# Redesigning a minibinder for the penicillinase repressor

The target is the penicillinase repressor from Butyrivibrio.

Target sequence: MTKEEMLPSESEWMIMETLWRCGHDLTSAQICDKLPKSSTMTQRMVRVLINRLCKKGMLTYTIDPDDSRVYHYMPVKSREECRKAKSSAFAESFFEGNRLSAAFTLLDTGNLSDDQIKELENILSRAKKNK

Starting binder: SKAEDDFAIDLQIAIIQFLLRESAKDAGASKKAVRELMRDLRKLFRSLRKDKKFRESMLESLKDPKIRELMEETLRENPDEVLEEFAINQ

Folding the sequences together gives this model.
């Protein structure tokens, strides 16, 4: 399983956001109740996704002291940790984590003249300055 | 064939343009700055596409499995965006 496959999917991310926003553990029923109103996920689907998040190491749980069938879920990873990992996963599969480096690896094969390289550098410098 | 060569070169250009666009976005470039970047890049690559030395070198690079793997992964991960760049360049 690649690093990207170990990260939350879009639907799984909604569950993670719910837990991160709440700031304390939640049961699957509570997670379902707190999902965005635009969500169409049923409680059954929520439980499937929570189980997948647990297998990915993104959630852990404790068992309710009064009902052994009730689990209280909490995030293992912070929002920032997951956001950073997601944004870098693609780059790590190619180079030292840099899309610009990947672009230049391809461009270097084109044997650009010094004038062509200078024009390219001017274009990139203008874009950087005009952010 | 010439048609196959043109396709391969145009795909390589589209992938490079996609990577540069995303690098600018990653650096925080505004939508206006990205549009201007892509306009300038398209002008440059239209010229390079006709350059015999550039064409020969780009085609030769496809013999390197490292280059093929980079292109294939980029296209696999970003099919719609790369194909959009490809279509714009036509």

All structures and binding outcomes here are computed predictions, with no measurements behind them.

## Trial 1: I15V/I16F/A29D/N78Y

Q: Does I15V/I16F/A29D/N78Y make the binder bind better?

A: No, predicted binding is far worse. In the starting binder, I15 and I16 of helix 1 rest against target L106, with I16 also reaching L107. Reshaping this pair may spoil the fit, but the variant cannot be placed reliably, and the two loop replacements could also contribute.

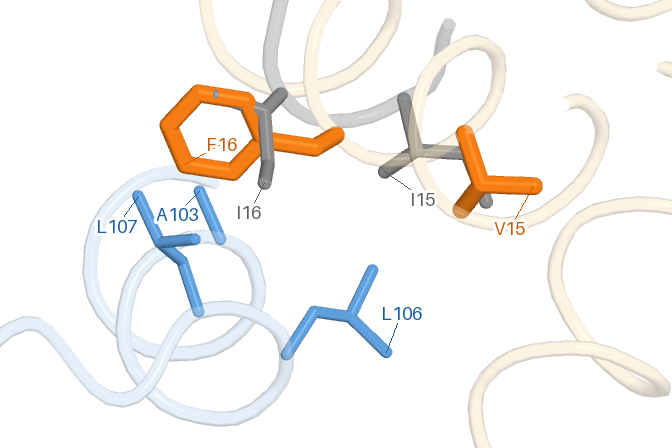
I15V and I16F beside target A103, L106 and L107, with old side chains gray, new ones orange and target residues blue. Each close-up shows one of several predicted models, with close polar atoms joined by dashes; a bond that most other predictions lack is treated as absent in the text.

## Trial 2: L41I/F54L/E73Y/E77Y

Q: What does L41I/F54L/E73Y/E77Y do to affinity?

A: It sharply lowers predicted affinity. Originally, binder L41 (helix 2) meets target I123, binder F54 (helix 3) covers target G110 and L112, and the helix 4 glutamates make no lasting contact. No dependable model of the new complex emerges, so the cause stays open.

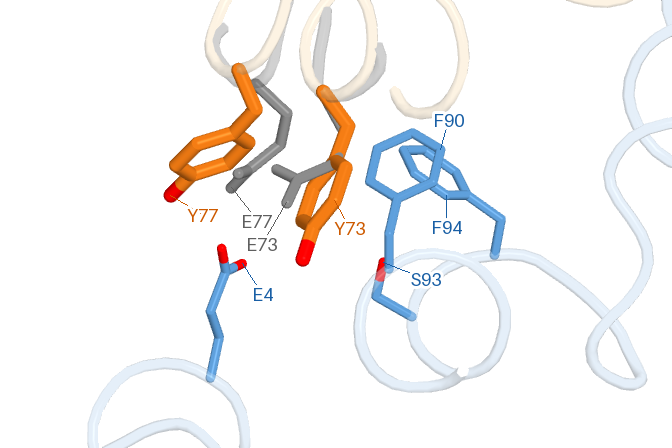
E73Y and E77Y overlaid on the earlier pose, with target E4, F90, S93 and F94.

## Trial 3: S23A/A29L/M58Q/T74I

Q: Is binding lost with S23A/A29L/M58Q/T74I?

A: No, predicted binding is roughly preserved. The binder's new loop residue L29 reaches target F95, A127 and K131, while its Q58 hydrogen-bonds to the target backbone at L106 and D108. However, helix 3 loses packing against target T109 and G110, perhaps cancelling those gains. The start remains the running best.

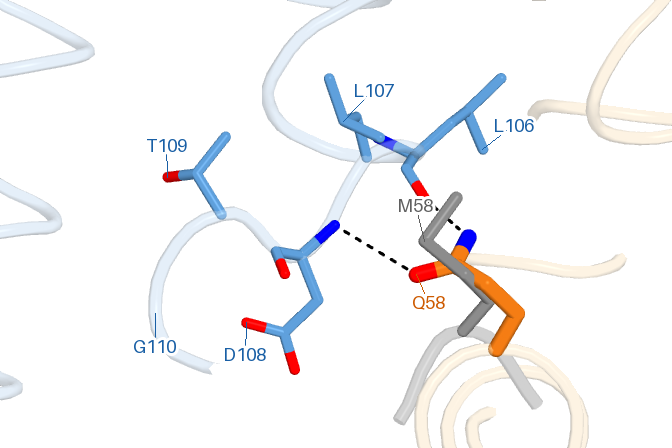
M58Q with target L106 through G110.

## Trial 4: L20F/A29F/L44F/L70I

Q: Does L20F/A29F/L44F/L70I improve binding?

A: Yes, predicted binding goes up. In helix 1, L20 meets only target A103, whereas F20 adds L100, F104 and L124. Binder F29 lies against target F95, A127, K128 and K131, and F44 in helix 2 adds target Q116. Binder I70 keeps target T105 and L106 but loses A102. The rings plausibly bury more nonpolar surface, though no replacement is tested alone. All four enter the running best.

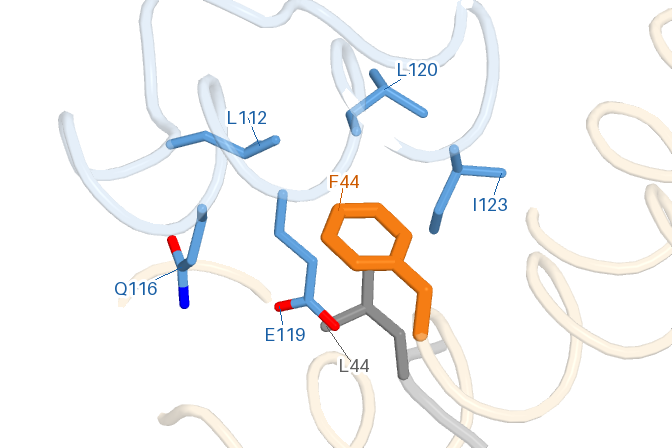
L44F with target L112, Q116, E119, L120 and I123.

## Trial 5: E22Q/S23A/A33E/I70A

Q: How does E22Q/S23A/A33E/I70A affect affinity?

A: Modelled affinity falls steeply. In helix 4, A70 no longer reaches target T105 and L106. In helix 1, A23 lacks the serine's hydrogen bond to the backbone of target E96. Binder I15 also leaves target L106, suggesting that this hydrophobic patch loosens.

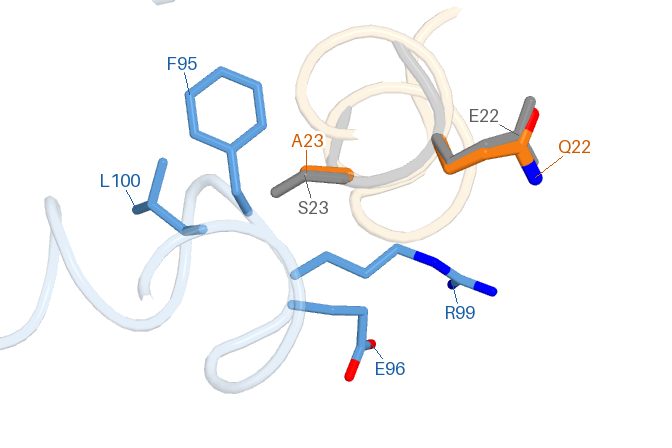
E22Q and S23A with target F95, E96, R99 and L100.

## Trial 6: Q12M/F45M/S61G/E73F

Q: Does Q12M/F45M/S61G/E73F cost any binding?

A: No, predicted binding improves, and all four replacements join the running best. M45 in helix 2 keeps the phenylalanine's contact with target L107. Binder M12 and G61 only graze target T109, and F73 has no stable partner. Elsewhere, binder M58 gains target T109 while binder L41 loses target I123. These small shifts do not clearly explain the gain.

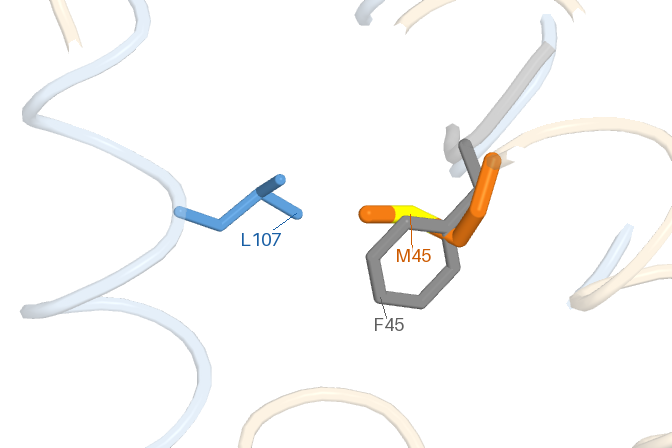
F45M with target L107.

## Trial 7: L37P/I67L/I70L/M71F

Q: Does L37P/I67L/I70L/M71F tighten binding?

A: No, the variant is predicted to bind far worse. In helix 4, both new leucines lose target T105, and L67 loses target L106 too. Binder P37 still touches target A127, but proline lacks a backbone NH and may distort helix 2. Nearby, binder S30 loses its hydrogen bonds to target K131.

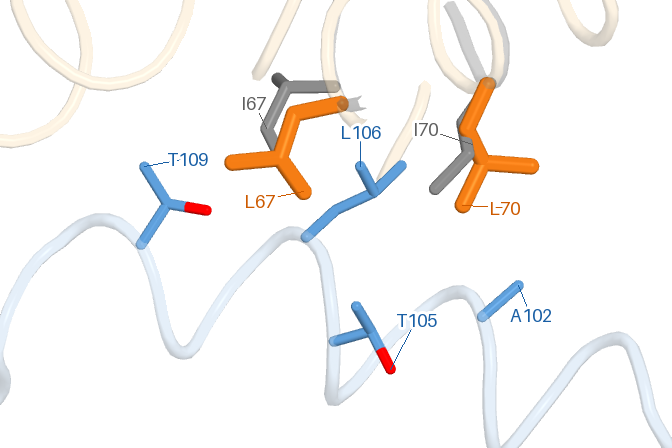
I67L and I70L with target A102, T105, L106 and T109, the old binder overlaid on the new pose.

## Trial 8: S23A/D26E/F44L/F73E

Q: What happens to affinity with S23A/D26E/F44L/F73E?

A: Computed affinity is about unchanged, and the running best stays. E26 in helix 1 preserves the salt bridge to target R99. Binder L44 gives up target L112 and Q116 but holds E119, L120 and I123, suggesting that a ring is not essential here.

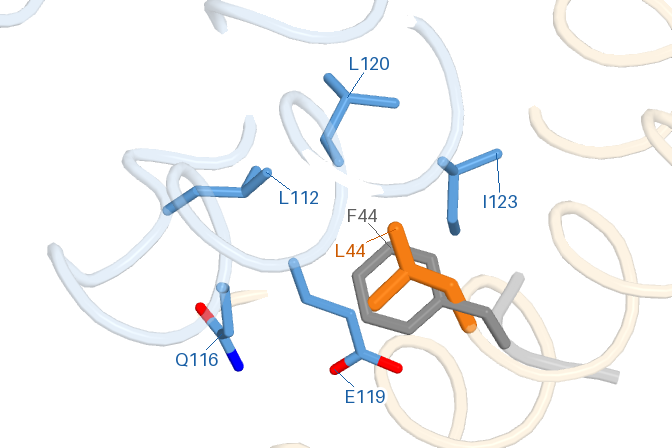
F44L with target L112, Q116, E119, L120 and I123.

## Trial 9: M12F/I15L/A33I/S57A

Q: Is binding lost with M12F/I15L/A33I/S57A?

A: Yes, predicted binding declines. F12 in helix 1 settles against target L106 and T109, but its neighbor L15 only skims L106. Without a hydroxyl, A57 in helix 3 drops the hydrogen bond to target N111, and binder S30 loses its bonds to target K131. These losses may outweigh the new packing.

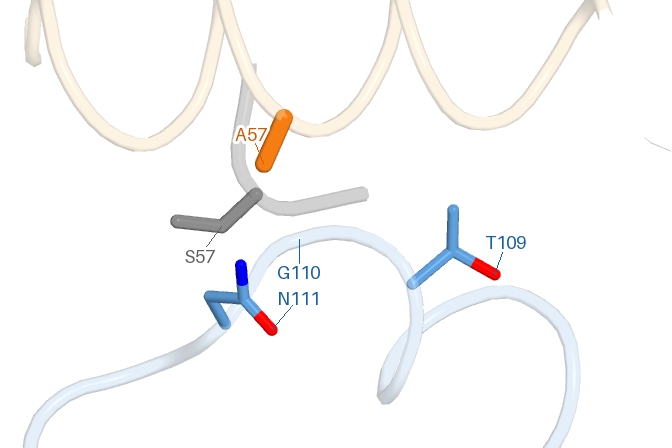
S57A with target T109, G110 and N111.

## Trial 10: I15E/I16V/L37R/K53P

Q: Does I15E/I16V/L37R/K53P make binding stronger?

A: No, modelled binding is much weaker. Binder E15 hardly reaches target L106, and the shorter V16 loses target L107, although binder R37 adds target L124. Charges beside nonpolar surface are plausible causes, as is a proline in helix 3.

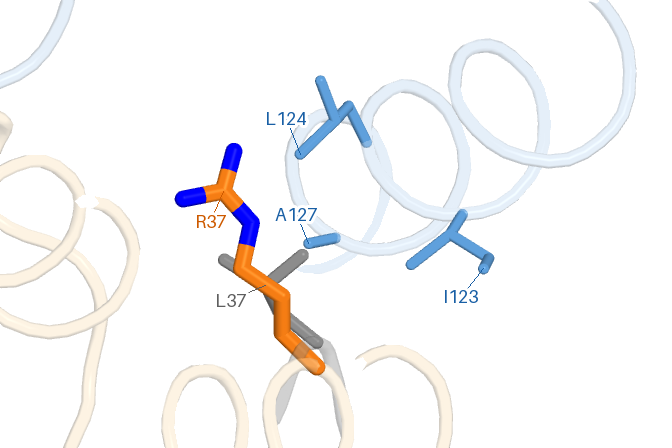
L37R with target I123, L124 and A127.

## Trial 11: D40W/K53Q/I67Q/E69Y

Q: What does D40W/K53Q/I67Q/E69Y do to affinity?

A: It lowers predicted affinity. W40 in helix 2 still touches target I123 but cannot form the aspartate's salt bridge to R126. Binder Q67 trades packing on target T105 and T109 for a hydrogen bond to T109, and binder Q53 bonds to the target backbone at G110 and N111. The new bonds apparently do not compensate.

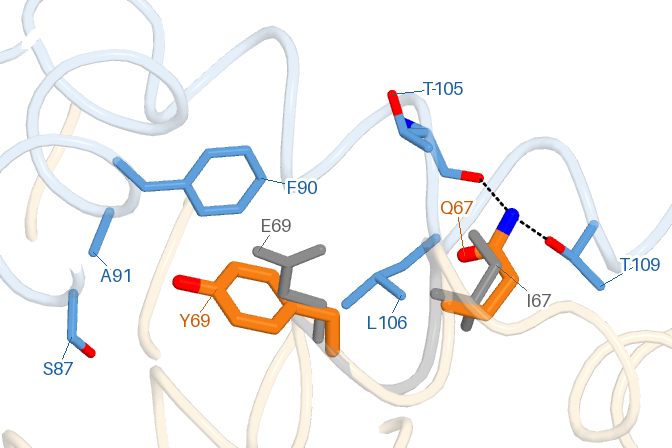
I67Q and E69Y with target residues including F90, T105, L106 and T109.

## Trial 12: L19T/F44L/I70V/F73Y

Q: Does binding suffer with L19T/F44L/I70V/F73Y?

A: Yes, it is predicted to weaken. T19 in helix 1 loses target R99 and A102 while gaining L100, and binder V70 shifts from target T105 and L106 to A102. Since F44L is tolerated in trial 8, the smaller side chains at 19 and 70 are likelier causes.

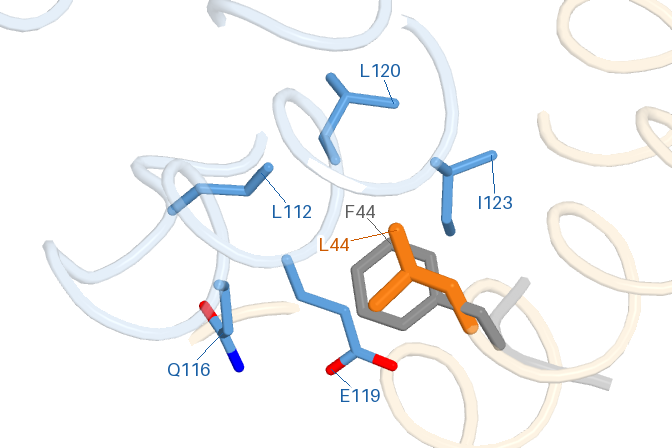
F44L beside target L112, Q116, E119, L120 and I123.

## Trial 13: D40G/D51N/K53L/E69Q

Q: Does D40G/D51N/K53L/E69Q improve binding?

A: No, expected binding is worse. Binder G40 forfeits the salt bridge to target R126 and may destabilize helix 2. In the following loop, N51 loses the hydrogen bond to target Q116. A new contact between binder Q69 and target F90 seems insufficient to offset this.

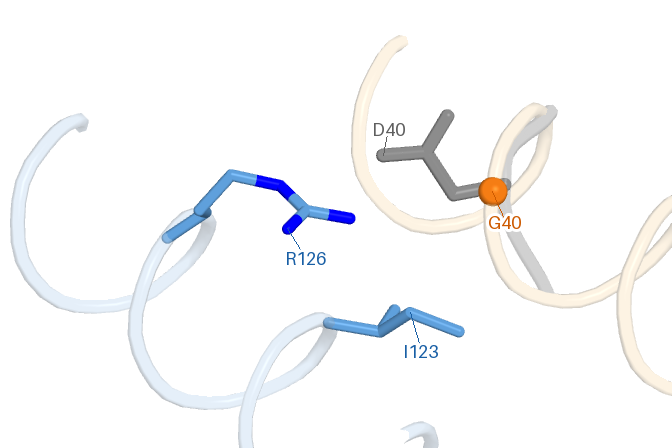
D40G with target I123 and R126.

## Trial 14: S23L/F29E/S30Y/D51S

Q: How does S23L/F29E/S30Y/D51S change affinity?

A: Computed affinity drops greatly. In the binder's loop, E29 loses target A127 and K128, while Y30 touches target K131 without the serine's hydrogen bonds. Binder S51 also lets go of target Q116, so weakened anchoring by both loops is a reasonable explanation.

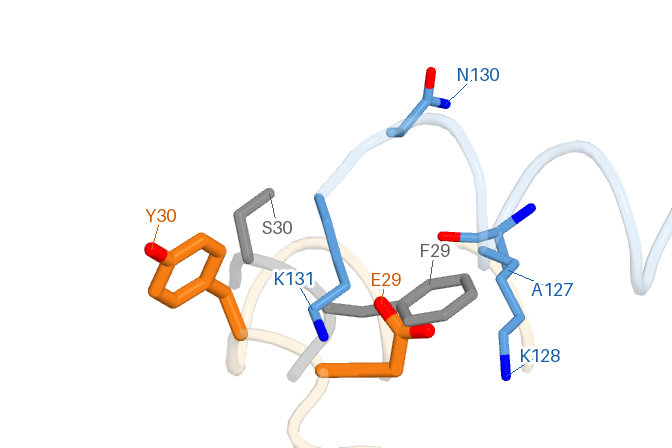
F29E and S30Y with target A127, K128, N130 and K131.

## Trial 15: L19K/F29N/K53R/K66F

Q: Is binding lost with L19K/F29N/K53R/K66F?

A: Yes, predicted binding declines severely, and the variant has no trustworthy placement. In the running best, L19 lies against target R99, A102 and A103, where lysine might be repelled or poorly solvated. F29N also removes the ring covering target A127, K128 and K131.

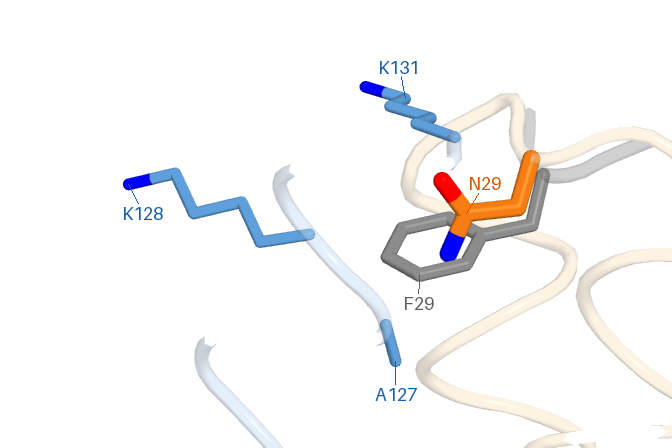
F29N overlaid on the earlier pose, with target A127, K128 and K131.

## Trial 16: I15L/A33L/L48K/M58A

Q: Does I15L/A33L/L48K/M58A help binding?

A: No, predicted binding is far poorer, with the new contacts too uncertain to read. L48K puts a charge where helix 2 meets target L112 and Q116, and M58A shortens a side chain covering target T109 and G110. Either could hurt, as could reshaping binder positions 15 and 33.

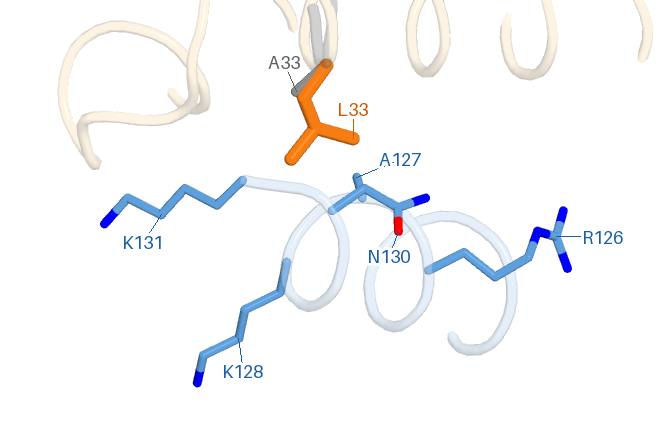
A33L overlaid on the earlier pose, with target R126, A127, K128, N130 and K131.

## Trial 17: S30Y/A33W/L37W/M71L

Q: What does S30Y/A33W/L37W/M71L do to affinity?

A: It lowers predicted affinity by a wide margin. In helix 2 of the running best, A33 and L37 face target K131 and A127. Two tryptophans may crowd this spot, and S30Y removes a hydrogen-bonding serine, but no reliable structure confirms either idea.

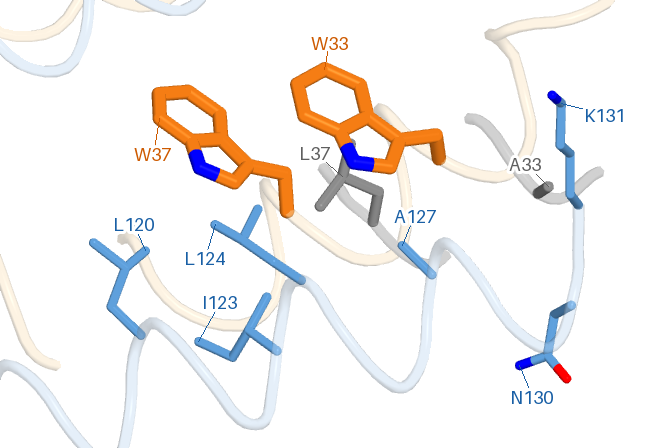
A33W and L37W overlaid on the earlier pose, with target residues including I123, L124, A127 and K131.

## The final design

The best design comes from trial 6 and carries L20F/A29F/L44F/L70I plus Q12M/F45M/S61G/E73F. It is predicted to bind far better than the start, with a confidently modelled interface.

Final sequence: SKAEDDFAIDLMIAIIQFLFRESAKDAGFSKKAVRELMRDLRKFMRSLRKDKKFRESMLEGLKDPKIREIMEFTLRENPDEVLEEFAINQ

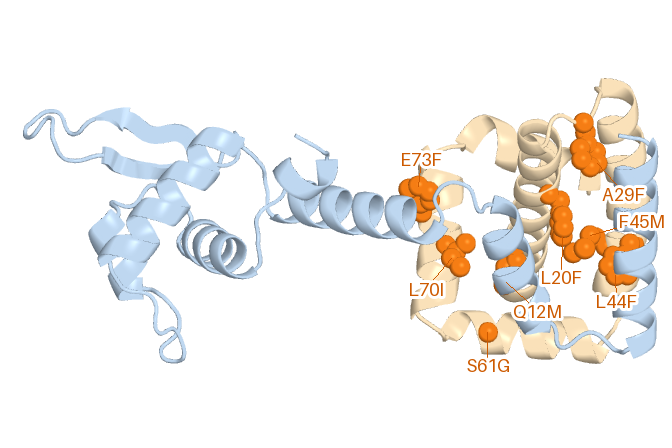
The whole final complex, with the target pale blue, the binder pale orange and side chains that differ from the start as orange spheres.

## What this target wants from a binder

Because replacements come in groups, preferences at single positions are inferences. The predictions favor a broad hydrophobic face, with binder I15, I16, M45, I67, I70 and M71 around target L106 and L107, and binder L19 and F20 over target A103. They also favor a large nonpolar residue such as binder F29 against target A127, phenylalanine or leucine at binder position 44 against target L120 and I123, and binder L48, F54 and M58 along target T109 to L112.

Around this face, the favored designs keep acidic residues at binder positions 26 and 40 for target R99 and R126. They also keep hydrogen bonds from binder S30, D51 and S57 to target K131, Q116 and N111, respectively.

The predictions argue against shrinking or charging the hydrophobic positions, placing proline in the helices, putting bulky residues at binder positions 30 and 33, and trading the polar anchors for extra packing.